# Shaping a minibinder for a carboxymuconolactone decarboxylase-like protein

The target, a bacterial carboxymuconolactone decarboxylase-like domain-containing protein: MNQKMDILICIGTAVGANCIPCFEHLYEKACAAGLTQEEIKGAVALAERVKQGAHMALKACVNELLDEKETLNAGSCDCTAEGTGSCCA

The starting 88-residue minibinder: SSDDDDDDIKKILKYIAILTKIVEKADKMLKAAASGGGGDITVEDIIDIAEELLKDAVKDLGADDDDFEKLLNILKELIEIKAKAYSS

Folding the sequences together gives this model.
């Protein structure tokens, strides 16, 4: 790893961990080390990709547990559907 | 457009994911210590735990000793910043 990669990983981790003081400190460090705004935005974008993966994993867990409460989830389909009442896909 | 650049990005993503998970675990320990509940856990103890977690996490990645040291320094810096925020 080179020095710029180290700083980009630091920034990405600060964003991933939702640490505002970490990011503020590391942003100044990155600027002092000569990273461009585009490089810093790139690290933020990579952290957002990591966060999205974690978010999707959490959503899968939530959906699985709420699906075991089918009566509650089925109740969200009270859209007065006629016929078989299959407005819940 | 280089394949080498793509491999570097994949490496960075893996490191960010690993470090983020460890920092989140460290944050729970820092919050517990800040609550004044009854633990004598110090920031140094939390850093030691994070080091063990990092050691385990990077075994599967094949990170060399140089990368491990750099990742550990990143963890220490982030944990210390968070610890300072809780002590303010």
């Amino acid at each position: 790893m080179n020095q710029k990669m180290d700083i980009l990983i630091c920034i990405g981790t600060a964003v991933g961990a939702n640490c505002i003081p970490c990011f503020e400190h590391l942003y100044e460090k990155a600027c002092a080390a000569g990273l461009t705004q585009e490089e810093i935005k790139g690290a933020v974008a990579l952290a957002e990709r990591v966060k999205q993966g974690a978010h999707m994993a959490l959503k899968a867990c939530v959906n699985e547990l709420l699906d075991e409460k089918e009566t509650l989830n089925a109740g969200s389909c009270d859209c007065t559907a006629e016929g078989t009442g299959s407005c819940c896909a | 457009s280089s394949d080498d650049d793509d491999d570097d990005i994949k490496k960075i993503l893996k490191y960010i994911a690993i470090l983020t998970k460890i920092v989140e675990k460290a944050d729970k320990m820092l919050k517990a210590a800040a609550s004044g509940g009854g633990g004598d856990i110090t920031v140094e103890d939390i850093i030691d735990i994070a080091e063990e977690l990092l050691k385990d996490a990077v075994k599967d990645l094949g990170a060399d000793d140089d990368d491990f040291e750099k990742l550990l320094n990143i963890l220490k810096e982030l944990i210390e910043i968070k610890a300072k925020a809780y002590s303010s």

The site is mostly helical. Binder helix 1 lies along target M5, I9, G12, T13, G16, A17, L46 and V50, while helix 3 runs from target M1 and D6 past C10 to C22, H25 and K29. All structures here are computed, so every effect on binding is a prediction rather than a measurement.

Each candidate modifies the working design, the best so far, and is compared with it. Substitutions are always in the binder.

## The middle of helix 1 and the charged edges

Q: Binder L19 rests against target T13. What does L19->Y do?

A: The calculation strongly disfavors it. No reliable bound arrangement emerges, so the contacts offer no explanation, though the larger ring may not fit.

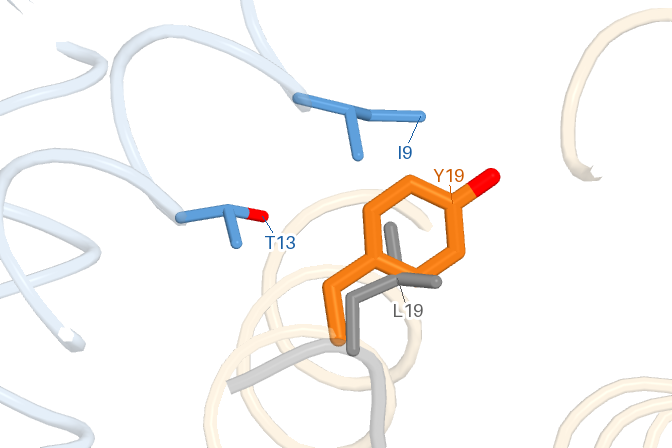
L19->Y, with the old side chain gray, the new one orange, and target I9 and T13 blue. Each close-up shows one of several predicted models, with close polar atoms joined by dashes; a bond that most other predictions lack is treated as absent in the text.

Q: Binder E77 hydrogen-bonds to target H25 and forms a salt bridge with K29, while binder K82 touches target C19. What follows from E77->L/K82->N?

A: The modelled interaction gets much weaker. L77 lies against H25, and N82 only grazes C19. Losing glutamate's polar bonds is a likely cost.

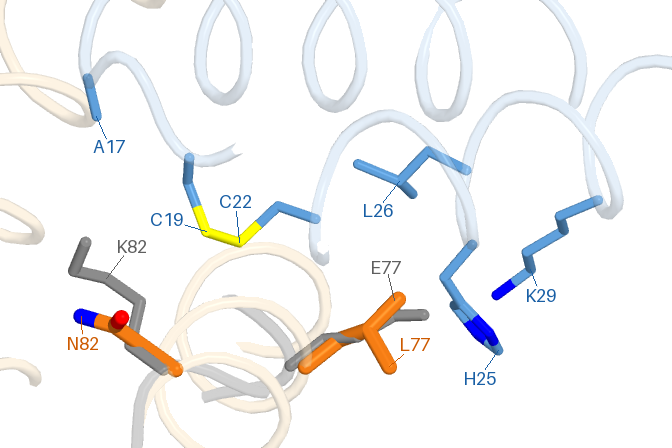
E77->L/K82->N beside target C19, H25 and K29.

Q: Binder I9 scarcely reaches target L46. How does I9->E fare?

A: It is predicted to stabilize the complex and joins the working design. E9 packs against L46 and pairs with target R49, suggesting that glutamate suits both the nonpolar surface and the neighboring positive charge.

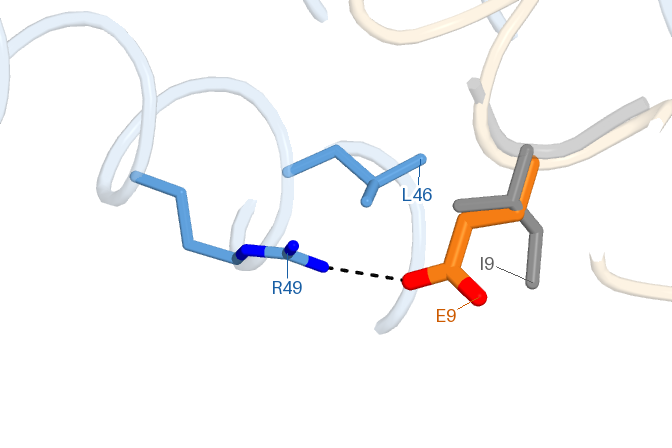
I9->E beside target L46 and R49.

Q: Binder I12 contacts target M5, I9 and L46, while binder loop residue D64 has no steady partner. What about I12->A/D64->S?

A: The modelled interaction is essentially unchanged, and the working design stays. A12 barely reaches those residues and S64 remains free. New contacts from binder I16 and T20 may compensate.

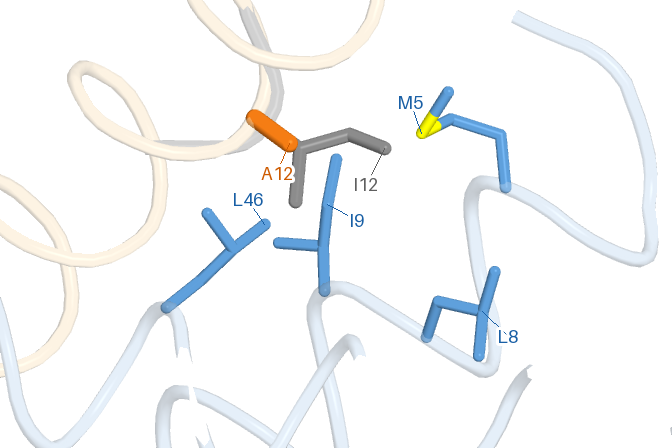
I12->A beside target M5, L8, I9 and L46.

## Around the target's N-terminus

Q: Binder L19 meets target T13, and binder D67 meets target M1. What does L19->T/D67->M bring?

A: The pair is predicted to destabilize the complex. T19 hydrogen-bonds to T13, but M67 only brushes target M5, and helix 1 loses contacts with target M1, M5 and I9. The new bond apparently cannot repay the lost packing.

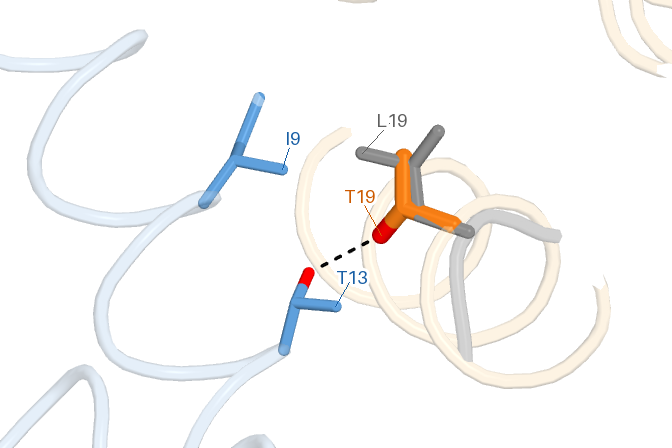
L19->T beside target I9 and T13.

Q: Binder L71 grazes target M1 and I9, and binder E77 holds target H25 and K29. How does L71->N/E77->Y compare?

A: The calculation disfavors it. Y77 lies against target L26 without either polar bond, and N71 barely reaches I9. Lost packing around M1 may add to the cost.

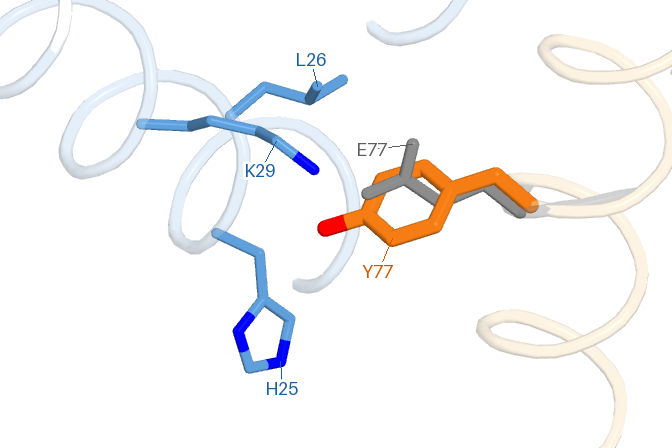
E77->Y beside target H25, L26 and K29.

Q: Binder D4, in a loop, has no steady contact, and binder K70 now rests on target M1. What happens with D4->L/K70->S?

A: The modelled interaction gets stronger, and both substitutions carry forward. L4 reaches target L8, while S70 lightly touches target M1 and D6. Added nonpolar contact may help, but neither substitution is tested alone.

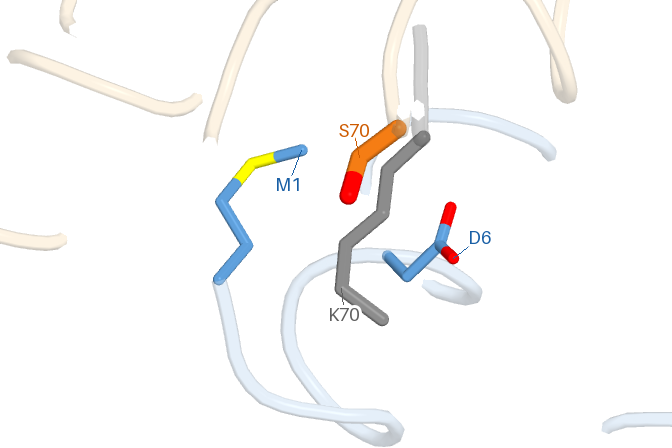
K70->S beside target M1 and D6.

## The nonpolar faces of helices 1 and 3

Q: Binder K11 and K82 touch target M5 and C19, respectively. What does K11->L/K82->I do?

A: Predicted stability stays about level, and neither is kept. I82 adds target C22 while L11 leaves M5, so gain and loss may cancel.

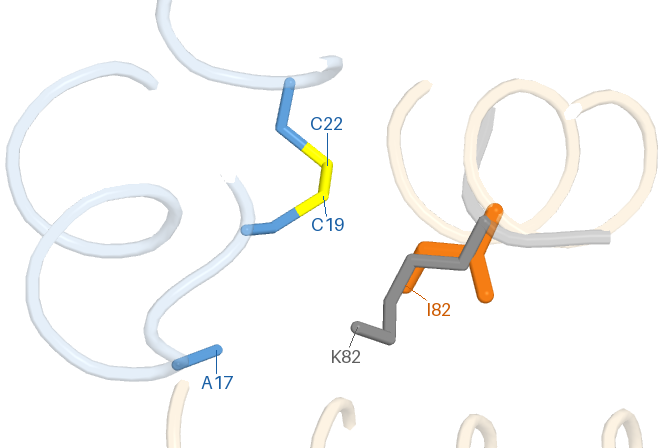
K82->I beside target A17, C19 and C22.

Q: Binder I16 sits among target I9, G12, A47 and V50, and binder T20 covers target G16. What about I16->V/T20->V?

A: The calculation shows no clear preference, so the working design stands. V16 loses A47, while V20 adds target T13. Valine branches near the backbone like both originals, which may preserve the fit.

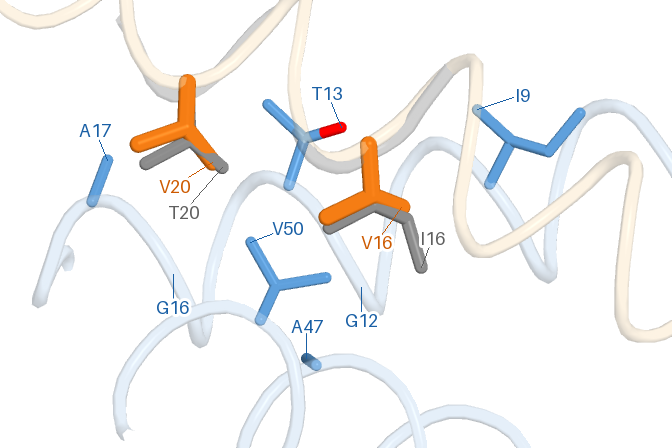
I16->V/T20->V beside target I9, G12, T13, G16, A47 and V50.

Q: Binder L71 touches target M1, and binder L78 meets target C10, T13 and C22. How does L71->F/L78->F fare?

A: It is predicted to destabilize the complex. F71 adds target D6 and I9, and F78 trades C10 for target A14 and L26. Helix 1 loses contacts with target M5 and L8, so the rings may shift the binder.

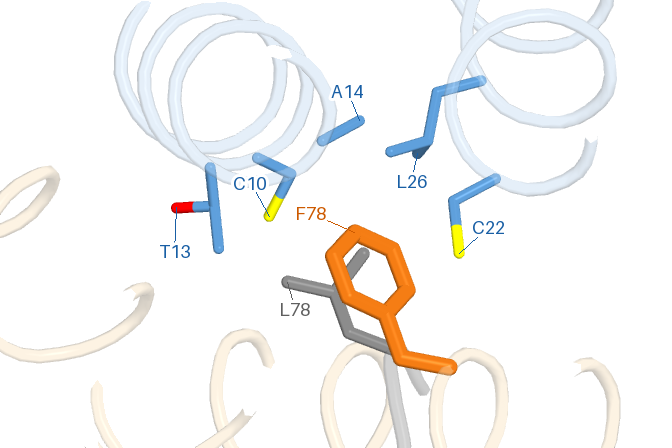
L78->F beside target C10, T13, A14, C22 and L26.

Q: Binder I12 now contacts target M5, L8, I9 and L46, while binder S87 has no steady partner. What follows from I12->A/S87->A?

A: The calculation favors this candidate, which becomes the working design. A12 only skims the target, A87 stays free, and the salt bridge from binder E9 to target R49, which had lapsed, returns. That may help, but I12->A also appears in an earlier neutral pair, so credit is uncertain.

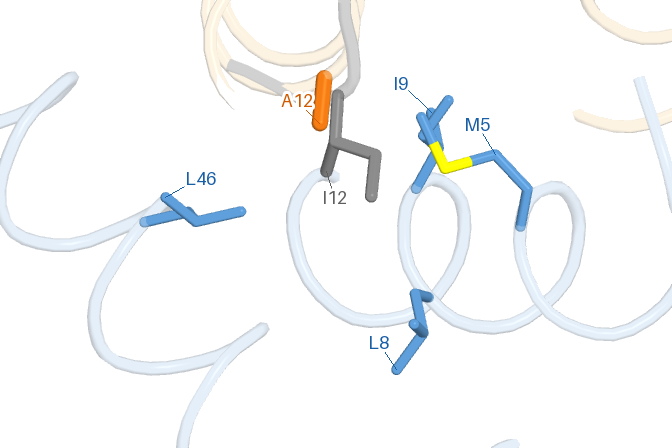
I12->A beside target M5, L8, I9 and L46.

Q: Binder D6 has no steady contact, and binder E24 brushes target G16 and A17. What does D6->S/E24->M change?

A: The modelled interaction holds steady, and neither is adopted. S6 stays free, and M24 settles on A17, perhaps too peripherally to matter.

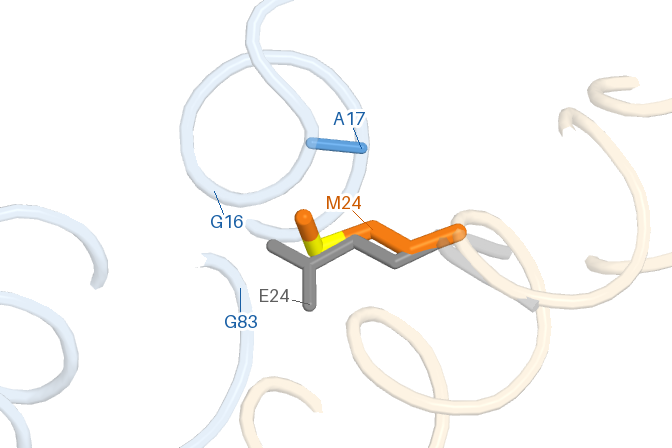
E24->M beside target G16 and A17.

Q: Binder T20 covers target G16 and A17, while binder L53, in helix 2, has no lasting target contact. What about T20->V/L53->D?

A: Predicted stability is much the same, leaving the working design in place. V20 touches target T13 and G16, and D53 stays off the interface. Shape seems to matter more than the hydroxyl at position 20.

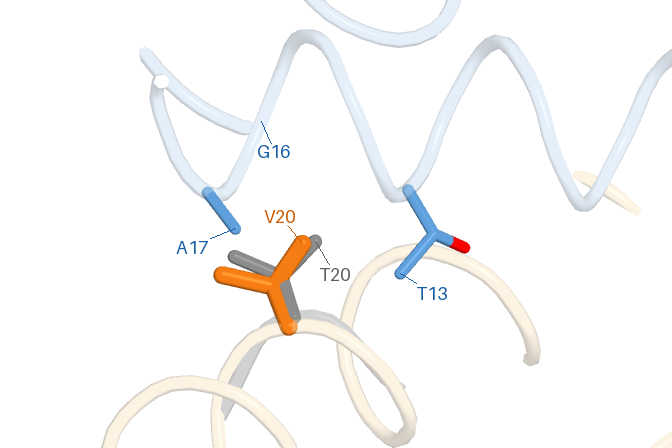
T20->V beside target T13, G16 and A17.

## The salt bridges and the surface between them

Q: Binder E9 engages target L46 and R49, and binder E77 engages target H25 and K29. What does E9->I/E77->D do?

A: The modelled interaction gets weaker. Binder I9 barely reaches its partners, and the shorter D77 keeps K29 but loses H25. Reversing the earlier gain at position 9 probably contributes, leaving aspartate's share unclear.

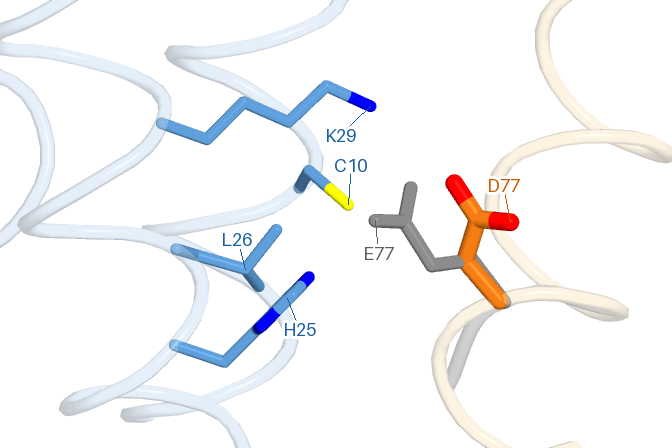
E77->D beside target H25 and K29.

Q: Binder I16 fits against target I9, G12, L46 and V50, and binder D67 against target M1. How does I16->L/D67->N compare?

A: It is predicted to destabilize the complex greatly. N67 keeps M1, but L16 touches only target G12 and A47, and binder E9 loses both partners. Leucine's different branching may unseat helix 1.

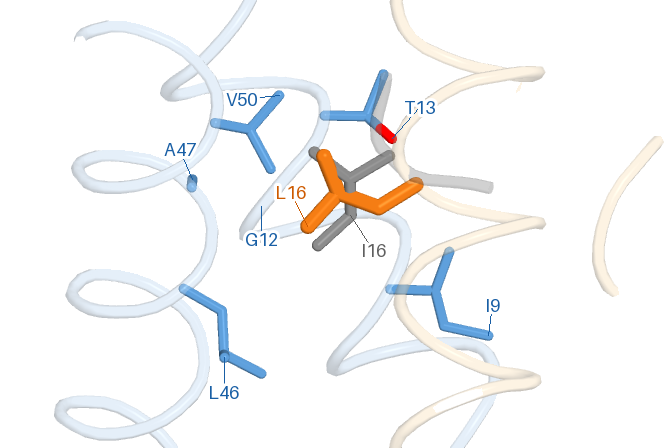
I16->L beside target I9, G12, L46, A47 and V50.

Q: Binder E77 bonds to target H25 and K29, and binder A85 grazes target P21. What happens with E77->P/A85->E?

A: The calculation heavily disfavors it. E85 packs against P21, but P77 has no steady contact. Proline removes both polar bonds and may also distort helix 3.

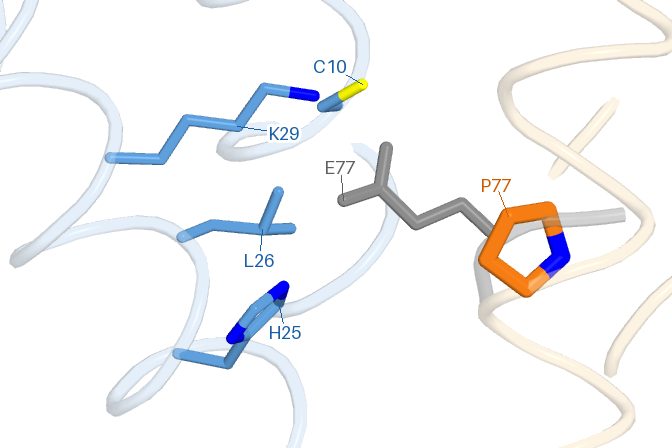
E77->P beside target H25 and K29.

Q: Binder L13 lies on target L46 and R49, and binder I74 on target D6, I9 and C10. What does L13->A/I74->N bring?

A: The modelled interaction weakens. A13 keeps only L46, while N74 hydrogen-bonds to the side chain and backbone of D6 and keeps C10 but loses I9. The polar bonds seem not to replace the lost nonpolar packing.

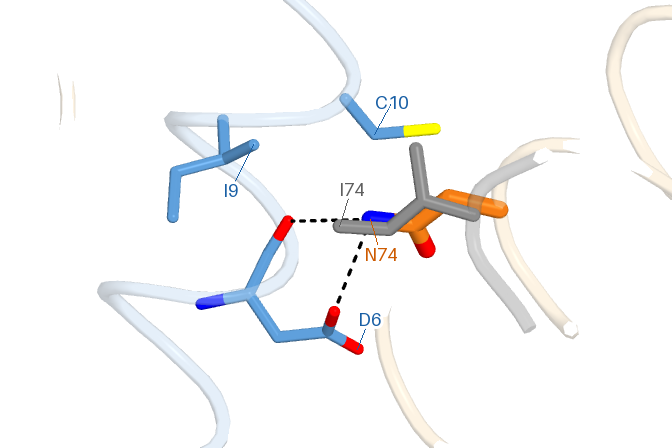
I74->N beside target D6, I9 and C10.

Q: Neither binder K21 nor L53 steadily touches the target. How does K21->P/L53->D fare?

A: The calculation is roughly indifferent, and neither is kept. Both new residues stay off the interface, which may explain this, although proline within a helix generally risks harming the fold.

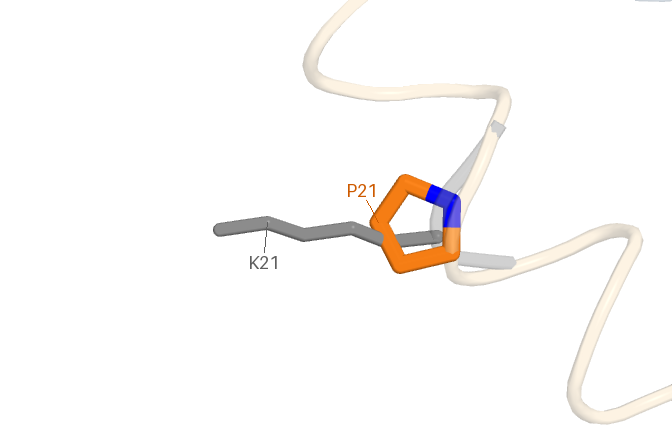
K21->P, with no target residue close enough to draw.

## What this target wants from a binder

The best design overall carries D4->L/I9->E/I12->A/K70->S/S87->A and is strongly favored over the start by the calculation: SSDLDDDDEKKALKYIAILTKIVEKADKMLKAAASGGGGDITVEDIIDIAEELLKDAVKDLGADDDDFESLLNILKELIEIKAKAYAS

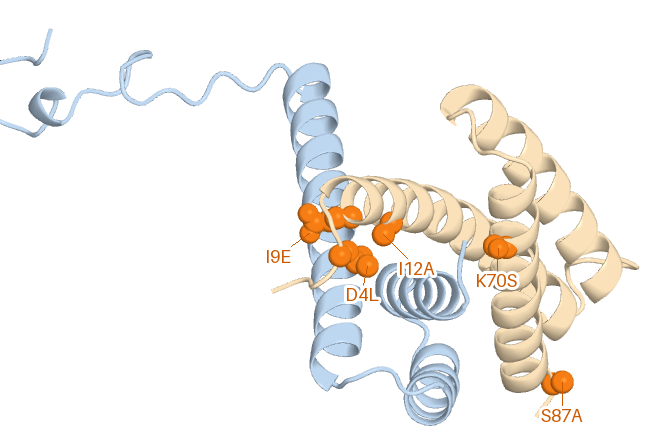
The final complex, with the target pale blue, the binder pale orange, and side chains that differ from the start as orange spheres.

The predictions favor an aliphatic center flanked by two glutamates. On binder helix 1, L13 covers target L46 and R49, I16 fits over target G12, and L19 meets target T13. Valine appears tolerated at positions 16 and 20, and position 12 can be small. On helix 3, I74, L78 and I81 cover the surface around target C10 and C22.

At the edges, the models prefer binder E9 facing target R49 and binder E77 facing target H25 and K29. Every candidate replacing E77 is disfavored, though each carries a second substitution. Binder L4 and S70 are favored together, ending up against target M5 and M1, respectively.

The predictions argue against tyrosine at 19 and, less directly because they come in pairs, against leucine at 16, phenylalanines at 71 and 78, and trading nonpolar packing for hydrogen bonds at 19 or 74.